Designing a minibinder against a four helix bundle protein from the PVC group

Target sequence: MDLAQLVYQLTNTFPVDERFTLTSQLRRCATSIPSNIAEGQGRYSQPDFKRFLSIAHGSVRELETQILLAERLGYLEDQAVKQSLDLAAEAGRLIRGLANSIKTA

Starting binder sequence: SEKIKKYLKKFLELAEEGINPDEVGDQFSDEEKSDITSDPEFTKEFVDKLLDAAEKVNSSKEYHKYLSAYLYFTILILERIIERLKNQ

Folding the sequences together gives this model.
Amino acid sequence: MDLAQLVYQLTNTFPVDERFTLTSQLRRCATSIPSNIAEGQGRYSQPDFKRFLSIAHGSVRELETQILLAERLGYLEDQAVKQSLDLAAEAGRLIRGLANSIKTA
Amino acid sequence: SEKIKKYLKKFLELAEEGINPDEVGDQFSDEEKSDITSDPEFTKEFVDKLLDAAEKVNSSKEYHKYLSAYLYFTILILERIIERLKNQ
């Protein structure tokens, strides 16, 4: 058992660093998508949008990693892990599908 | 604002009910989807308020509910973008 794991076990109710890490990943993912909605007018650079989606996809993968870490450390129960991983997988599929649909073909 | 409180409550209810990811759009009317997706300042403020609330909760179970609500919101946004691109 490493020190970080022990600290989390002793402070089990409210792991401040873990919450800030997950929150930071969520903010990054969410802000990557809203600029396309902000255009509202349906026009933006396709390379910029595609790059945005690539960054958002990476954030979703990193979020999945953090969810699994939270499970290992005892912060999330099995049902909660399943729910959030299913949602993250769907978001990832939508991001990938959207990125593929932007191609010039 | 009152609109943010309204939709925050609705997304948290989806998280509590365990709505399937592919049924997210079915939970919202076209008017609600337009409300949520037509204003970039609403999107930014909504996410900020949701994550601020998530940071204040005292249990992993409650934090997970906010995490799930965030993911539901993200899915709805993505579905609307995809719908707009198909209609162009």

Every structure and binding outcome here comes from prediction, and nothing has been measured.

With the starting binder as the baseline, how does a candidate with L78->F and L85->E in helix 4 fare?

Result: It ranks far worse, with no reliable bound structure. Binder L78 normally nestles among target I33, A91, L94 and I95, while L85 lies against target L98. An oversized ring or a charge beside these hydrophobic residues could each be responsible.

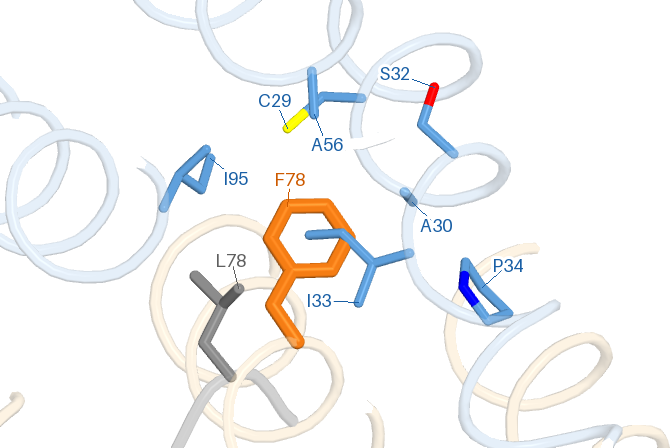
L78->F laid onto the baseline's pose near target I33, P34 and I95, with the old side chain gray, the new one orange and target residues blue. In every panel, a dashed line is a polar contact in that particular model; some don't hold up in repeat predictions, and the text doesn't count them.

What does I75->V, also in helix 4, do?

Result: Predicted binding is essentially unchanged, and the baseline stays. The shorter valine keeps target E90 and A91 but no longer reaches L87 or L94, so those lost contacts seem dispensable.

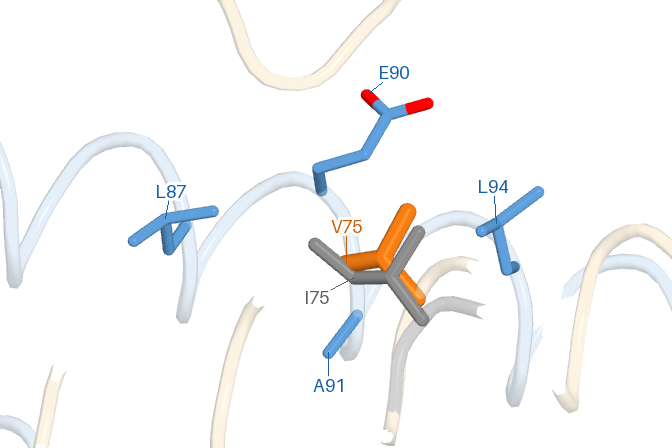
I75->V with target L87, E90, A91 and L94.

How do I75->W and L78->V perform together?

Result: The pair is expected to reduce affinity sharply. The model cannot place this binder with confidence. Tryptophan may crowd the space by target L87 and A91, while valine may underfill leucine's site, but their effects cannot be separated.

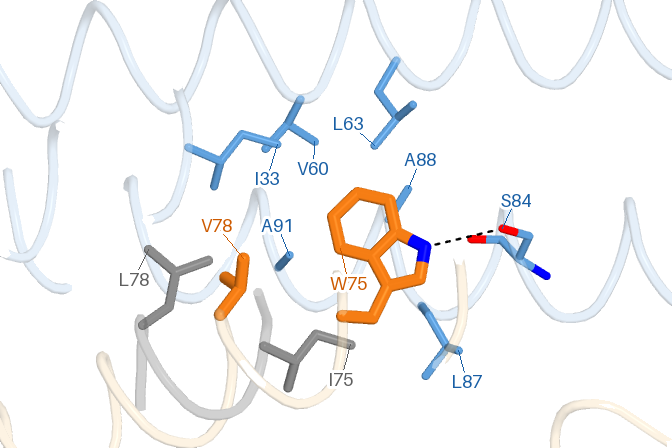
I75->W and L78->V with target I33, L63, L87 and A91.

What happens with L67->E and R84->K in helix 4?

Result: This candidate ranks far worse and has no dependable pose. Binder L67 sits against target L26, L63 and I67, whereas R84 only grazes target I37 and G40. Putting a carboxylate in that oily patch is a likelier cause than the conservative lysine change.

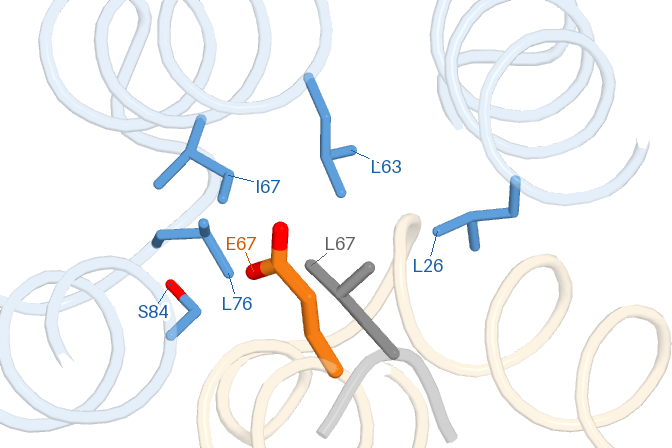
L67->E overlaid on the baseline's pose beside target L26, L63 and I67.

How does P21->N, in a loop, combine with Y63->L in helix 4?

Result: The ranking is about the same, so neither is kept. Asparagine gives up proline's packing on target D86 and L87 but hydrogen bonds to the D86 backbone. Leucine loses tyrosine's hydrogen bonds to target R19 and T23 and makes only glancing contact. Gains elsewhere, including a hydrogen bond from binder H64 to target Q83, may compensate.

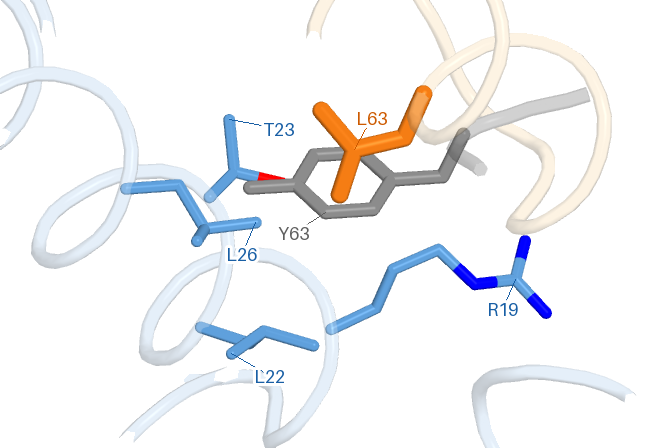
Y63->L with target R19, L22, T23 and L26.

What is the effect of L78->P alone?

Result: It is predicted to diminish binding greatly, and no convincing complex forms in the model. Proline lacks the backbone NH that a helix needs and cannot match leucine's reach toward target L94 and I95. It probably disturbs both helix 4 and its packing.

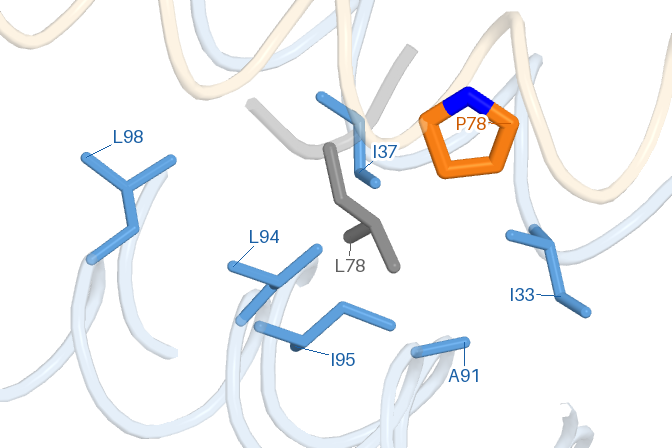
L78->P with target I33, A91, L94 and I95.

Where does L78->K, with Q88->V at the binder's end, rank?

Result: It ranks far worse, with an uncertain pose. Binder Q88 has no consistent contact with the target, so suspicion falls on the lysine, which brings a charge to the hydrophobic site around target I33 and I95.

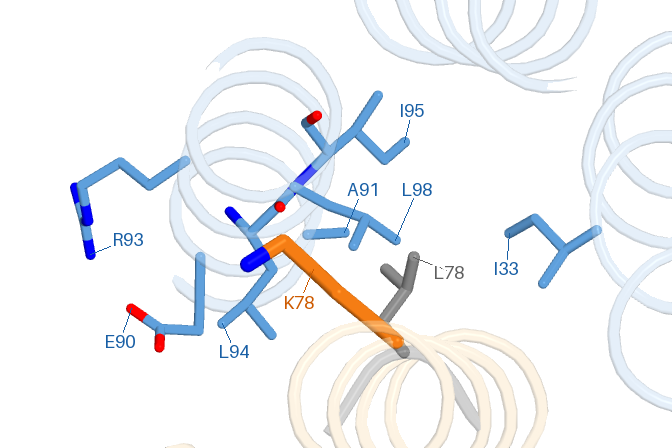
L78->K superimposed on the baseline's pose near target I33, L94 and I95.

What follows from H64->M in helix 4?

Result: This change is expected to enhance affinity greatly, and the candidate becomes the baseline. Methionine touches target L76 and A80, just as histidine does, and binder S68 gains a hydrogen bond to target Q83. A flexible, nonpolar chain probably suits these hydrophobic partners better than a polar ring, which pays more to shed its water.

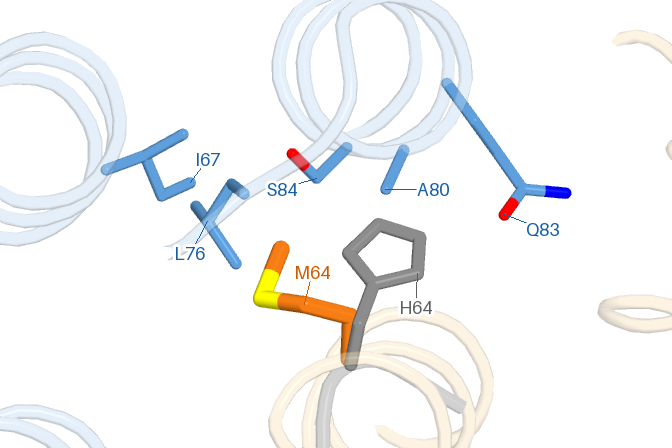
H64->M with target L76, A80 and Q83.

How does the new baseline respond to G18->T in a loop and D52->R in helix 3?

Result: Predicted binding is greatly diminished, with no trustworthy pose. Binder D52 forms a salt bridge with target R27, so arginine would replace attraction with repulsion. G18 only brushes target Q83, but losing its flexibility could also strain the loop.

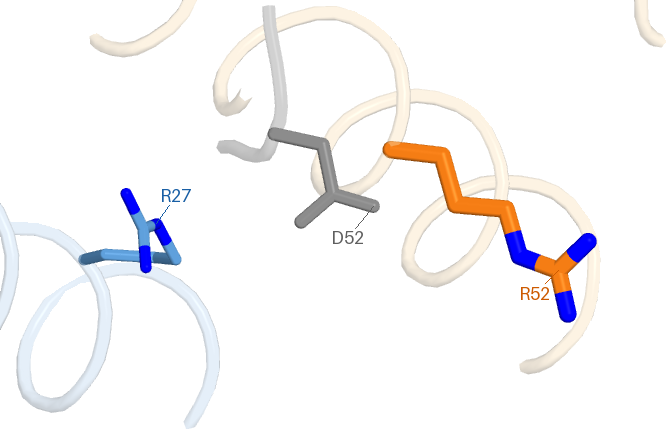
D52->R with target R27.

What about P40->L in helix 3 with Y70->L in helix 4?

Result: The candidate ranks far worse and cannot be positioned reliably. Binder P40 rests on target A38, while Y70 covers target L26, C29 and A30 and hydrogen bonds to the A30 backbone. Leucine may fit this surface poorly, or removing the proline may alter helix 3.

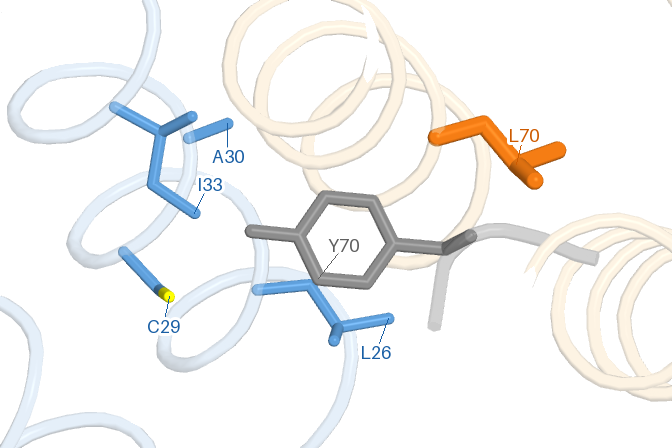
Y70->L placed on the baseline's pose by target L26, C29 and A30.

What comes of T43->F in helix 3 with I77->M in helix 4?

Result: A large reduction in affinity is expected. Phenylalanine keeps threonine's contact with target P34, and methionine adds target I33 and P34 to I37. Elsewhere, however, binder A15 loses its backbone hydrogen bond to target Q83, and binder P21 leaves target D86 and E90. The larger side chains may lever the binder away from those contacts.

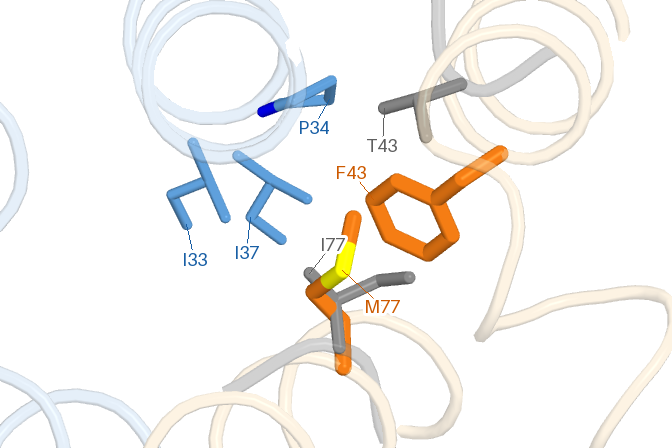
I77->M and T43->F with target I33, P34 and I37.

How do L51->D in helix 3 and Y63->F in helix 4 fare?

Result: They rank far better and both enter the baseline. Aspartate trades leucine's packing on target T23, L26 and R27 for a salt bridge with R27, while binder D48 and D52 lose their bridges to that arginine. Phenylalanine gives up tyrosine's hydrogen bonds to target T23 and its packing on R19 and L22, settling against F14, T23, L26 and R27. The ring seems to take over the surface that leucine vacates, so the changes may cooperate, though neither is tested alone.

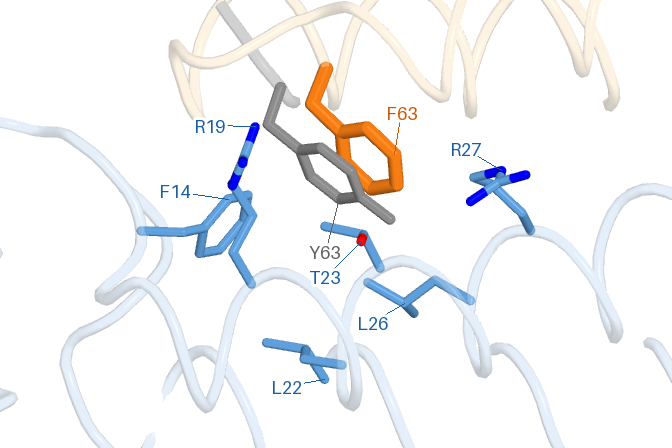
Y63->F with target F14, T23, L26 and R27.

What do S60->M and Y70->M, both in helix 4, do?

Result: Together they are predicted to boost binding, and both are carried forward. Serine's contacts with target Y8, N12 and F14, some of them hydrogen bonds, give way to methionine packing on R19, T23 and L76. Binder position 70 keeps target A30 and swaps T31 for P34, while binder L67 gains target A30 and L63. Flexible nonpolar chains may let the helix seat more snugly. Tyrosine is evidently not essential at 70 in this setting, despite the earlier result with leucine.

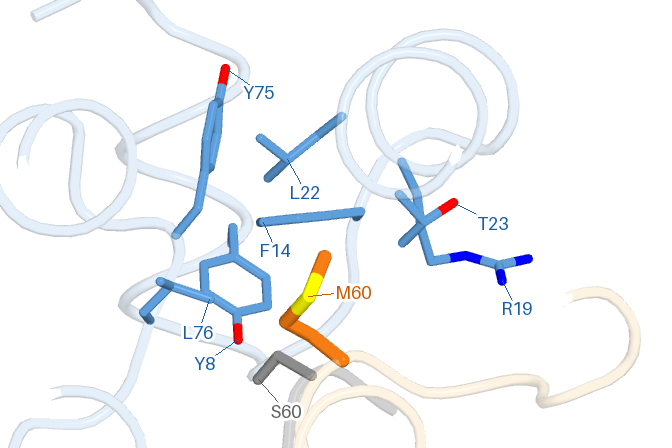
S60->M with target Y8, F14, R19, T23 and L76.

How does E55->A in helix 3 with L78->I compare?

Result: It ranks about level with the baseline and is not kept. Alanine retains little of glutamate's contact with target R27. Isoleucine loses target A91 but holds I37, L94 and I95. Unlike the other replacements at 78, it preserves both leucine's size and its hydrophobicity, which may explain why it is tolerated.

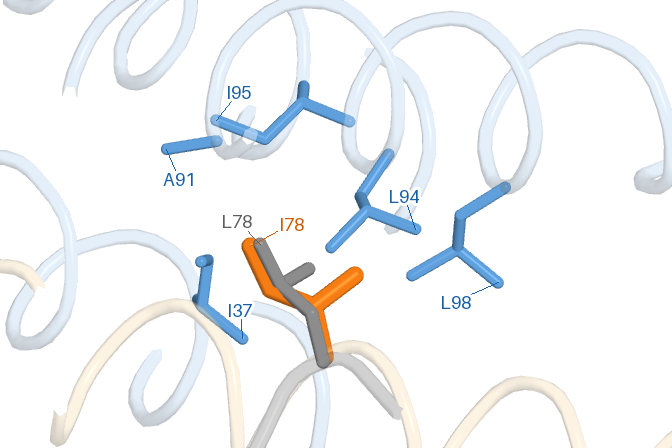
L78->I with target I37, A91, L94 and I95.

What is the effect of S38->G in a loop with M60->L?

Result: Expected affinity hardly changes, and the baseline stands. Binder S38 has no lasting target contact, and glycine only skims target Q41. Leucine keeps methionine's contact with target L76 and exchanges R19 and T23 for L22 and Y75, suggesting that either nonpolar chain can serve here.

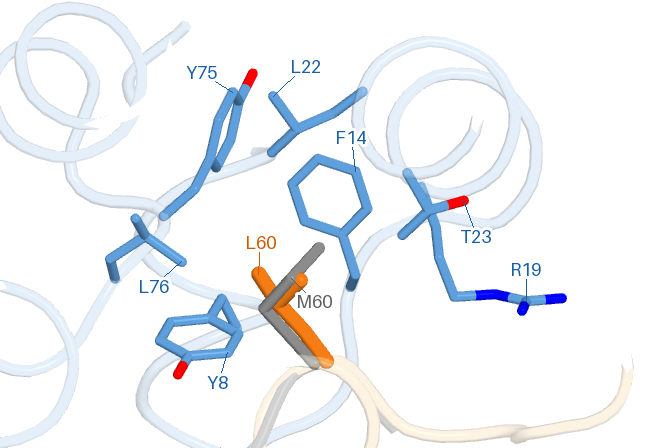
M60->L with target R19, L22, T23, Y75 and L76.

What happens with I81->T and L85->I, late in helix 4?

Result: The candidate ranks about the same and is set aside. Threonine still meets target F49 and L98, and turns isoleucine's packing on Q41 into a hydrogen bond. Both residues at binder position 85 touch target L98 and S101 only lightly, so this end seems forgiving of modest changes.

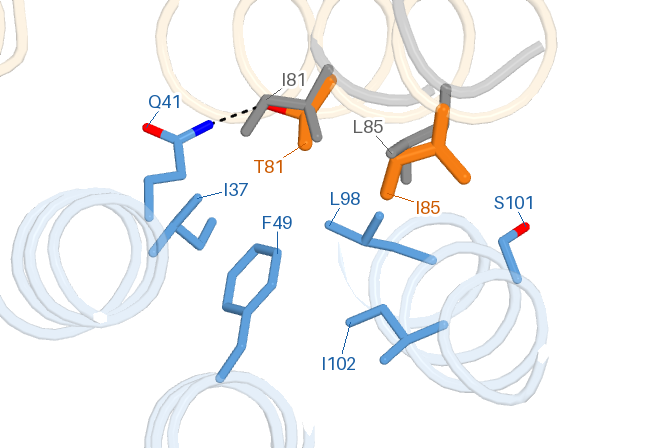
I81->T and L85->I with target Q41, F49, L98 and S101.

How does S68->N with L71->E, in the middle of helix 4, perform?

Result: Predicted binding stays about level, so the baseline is retained. Asparagine preserves serine's hydrogen bond to target Q83 and adds packing on L87. Glutamate keeps leucine's contacts with target L63, S84 and L87, and hydrogen bonds to S84 and the A88 backbone. These polar partners may offset the cost of bringing a charge into the interface.

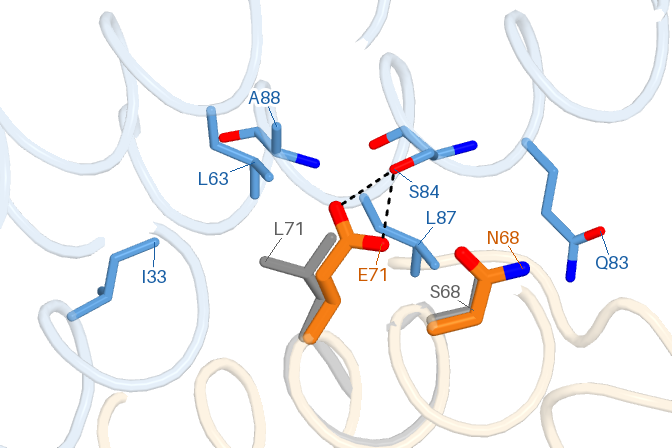
L71->E and S68->N with target L63, Q83, S84, L87 and A88.

What does S68->A do by itself?

Result: The ranking is essentially unchanged, and serine stays. Alanine still lies against target Q83 but cannot make the side-chain hydrogen bond. That bond therefore seems to add little here, which hints that the earlier gain from H64->M owes more to the methionine itself.

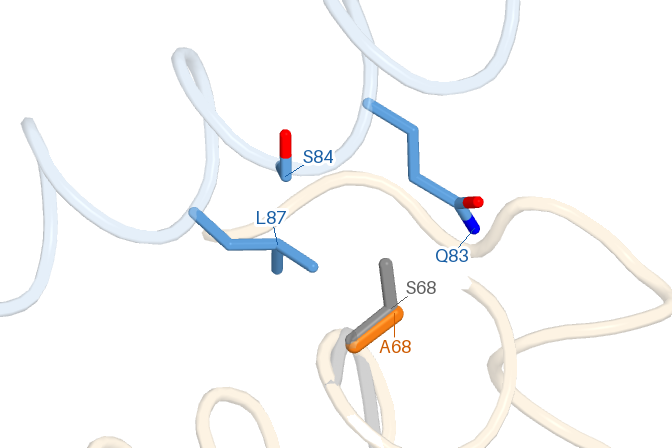
S68->A with target Q83, S84 and L87.

The best design overall carries L51->D, S60->M, Y63->F, H64->M and Y70->M. It ranks far better than the starting binder, and its interface is predicted with confidence.

Final binder sequence: SEKIKKYLKKFLELAEEGINPDEVGDQFSDEEKSDITSDPEFTKEFVDKLDDAAEKVNSMKEFMKYLSAMLYFTILILERIIERLKNQ

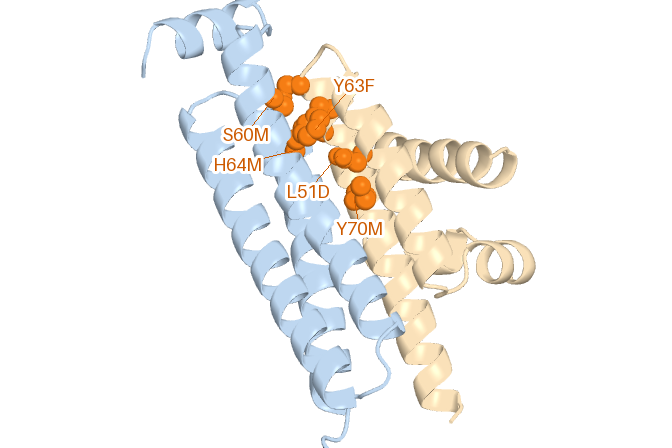
The whole final complex, with the target pale blue, the binder pale orange and the side chains that differ from the start as orange spheres.

Against this target, the predictions favor a largely hydrophobic face along binder helix 4. They favor methionine at 64 against target L76 and A80, leucine at 67 against target L26 and L63, and leucine or isoleucine at 78 against target I37, L94 and I95. Methionine or leucine at binder position 60, phenylalanine at 63 and methionine at 70 complete that face, with support from paired changes only. Helix 3 supplies an acidic partner for target R27, in the best design at position 51.

Binder positions 68, 71 and 81 appear to accept polar side chains that find hydrogen-bond partners, and 75 accepts valine. The predictions argue against proline at 78. With less certainty, because the changes come in pairs, they also disfavor charges at 67 or 78, a much larger or smaller residue at 78, tryptophan at 75, a positive charge facing target R27, and added bulk at 43 and 77 together.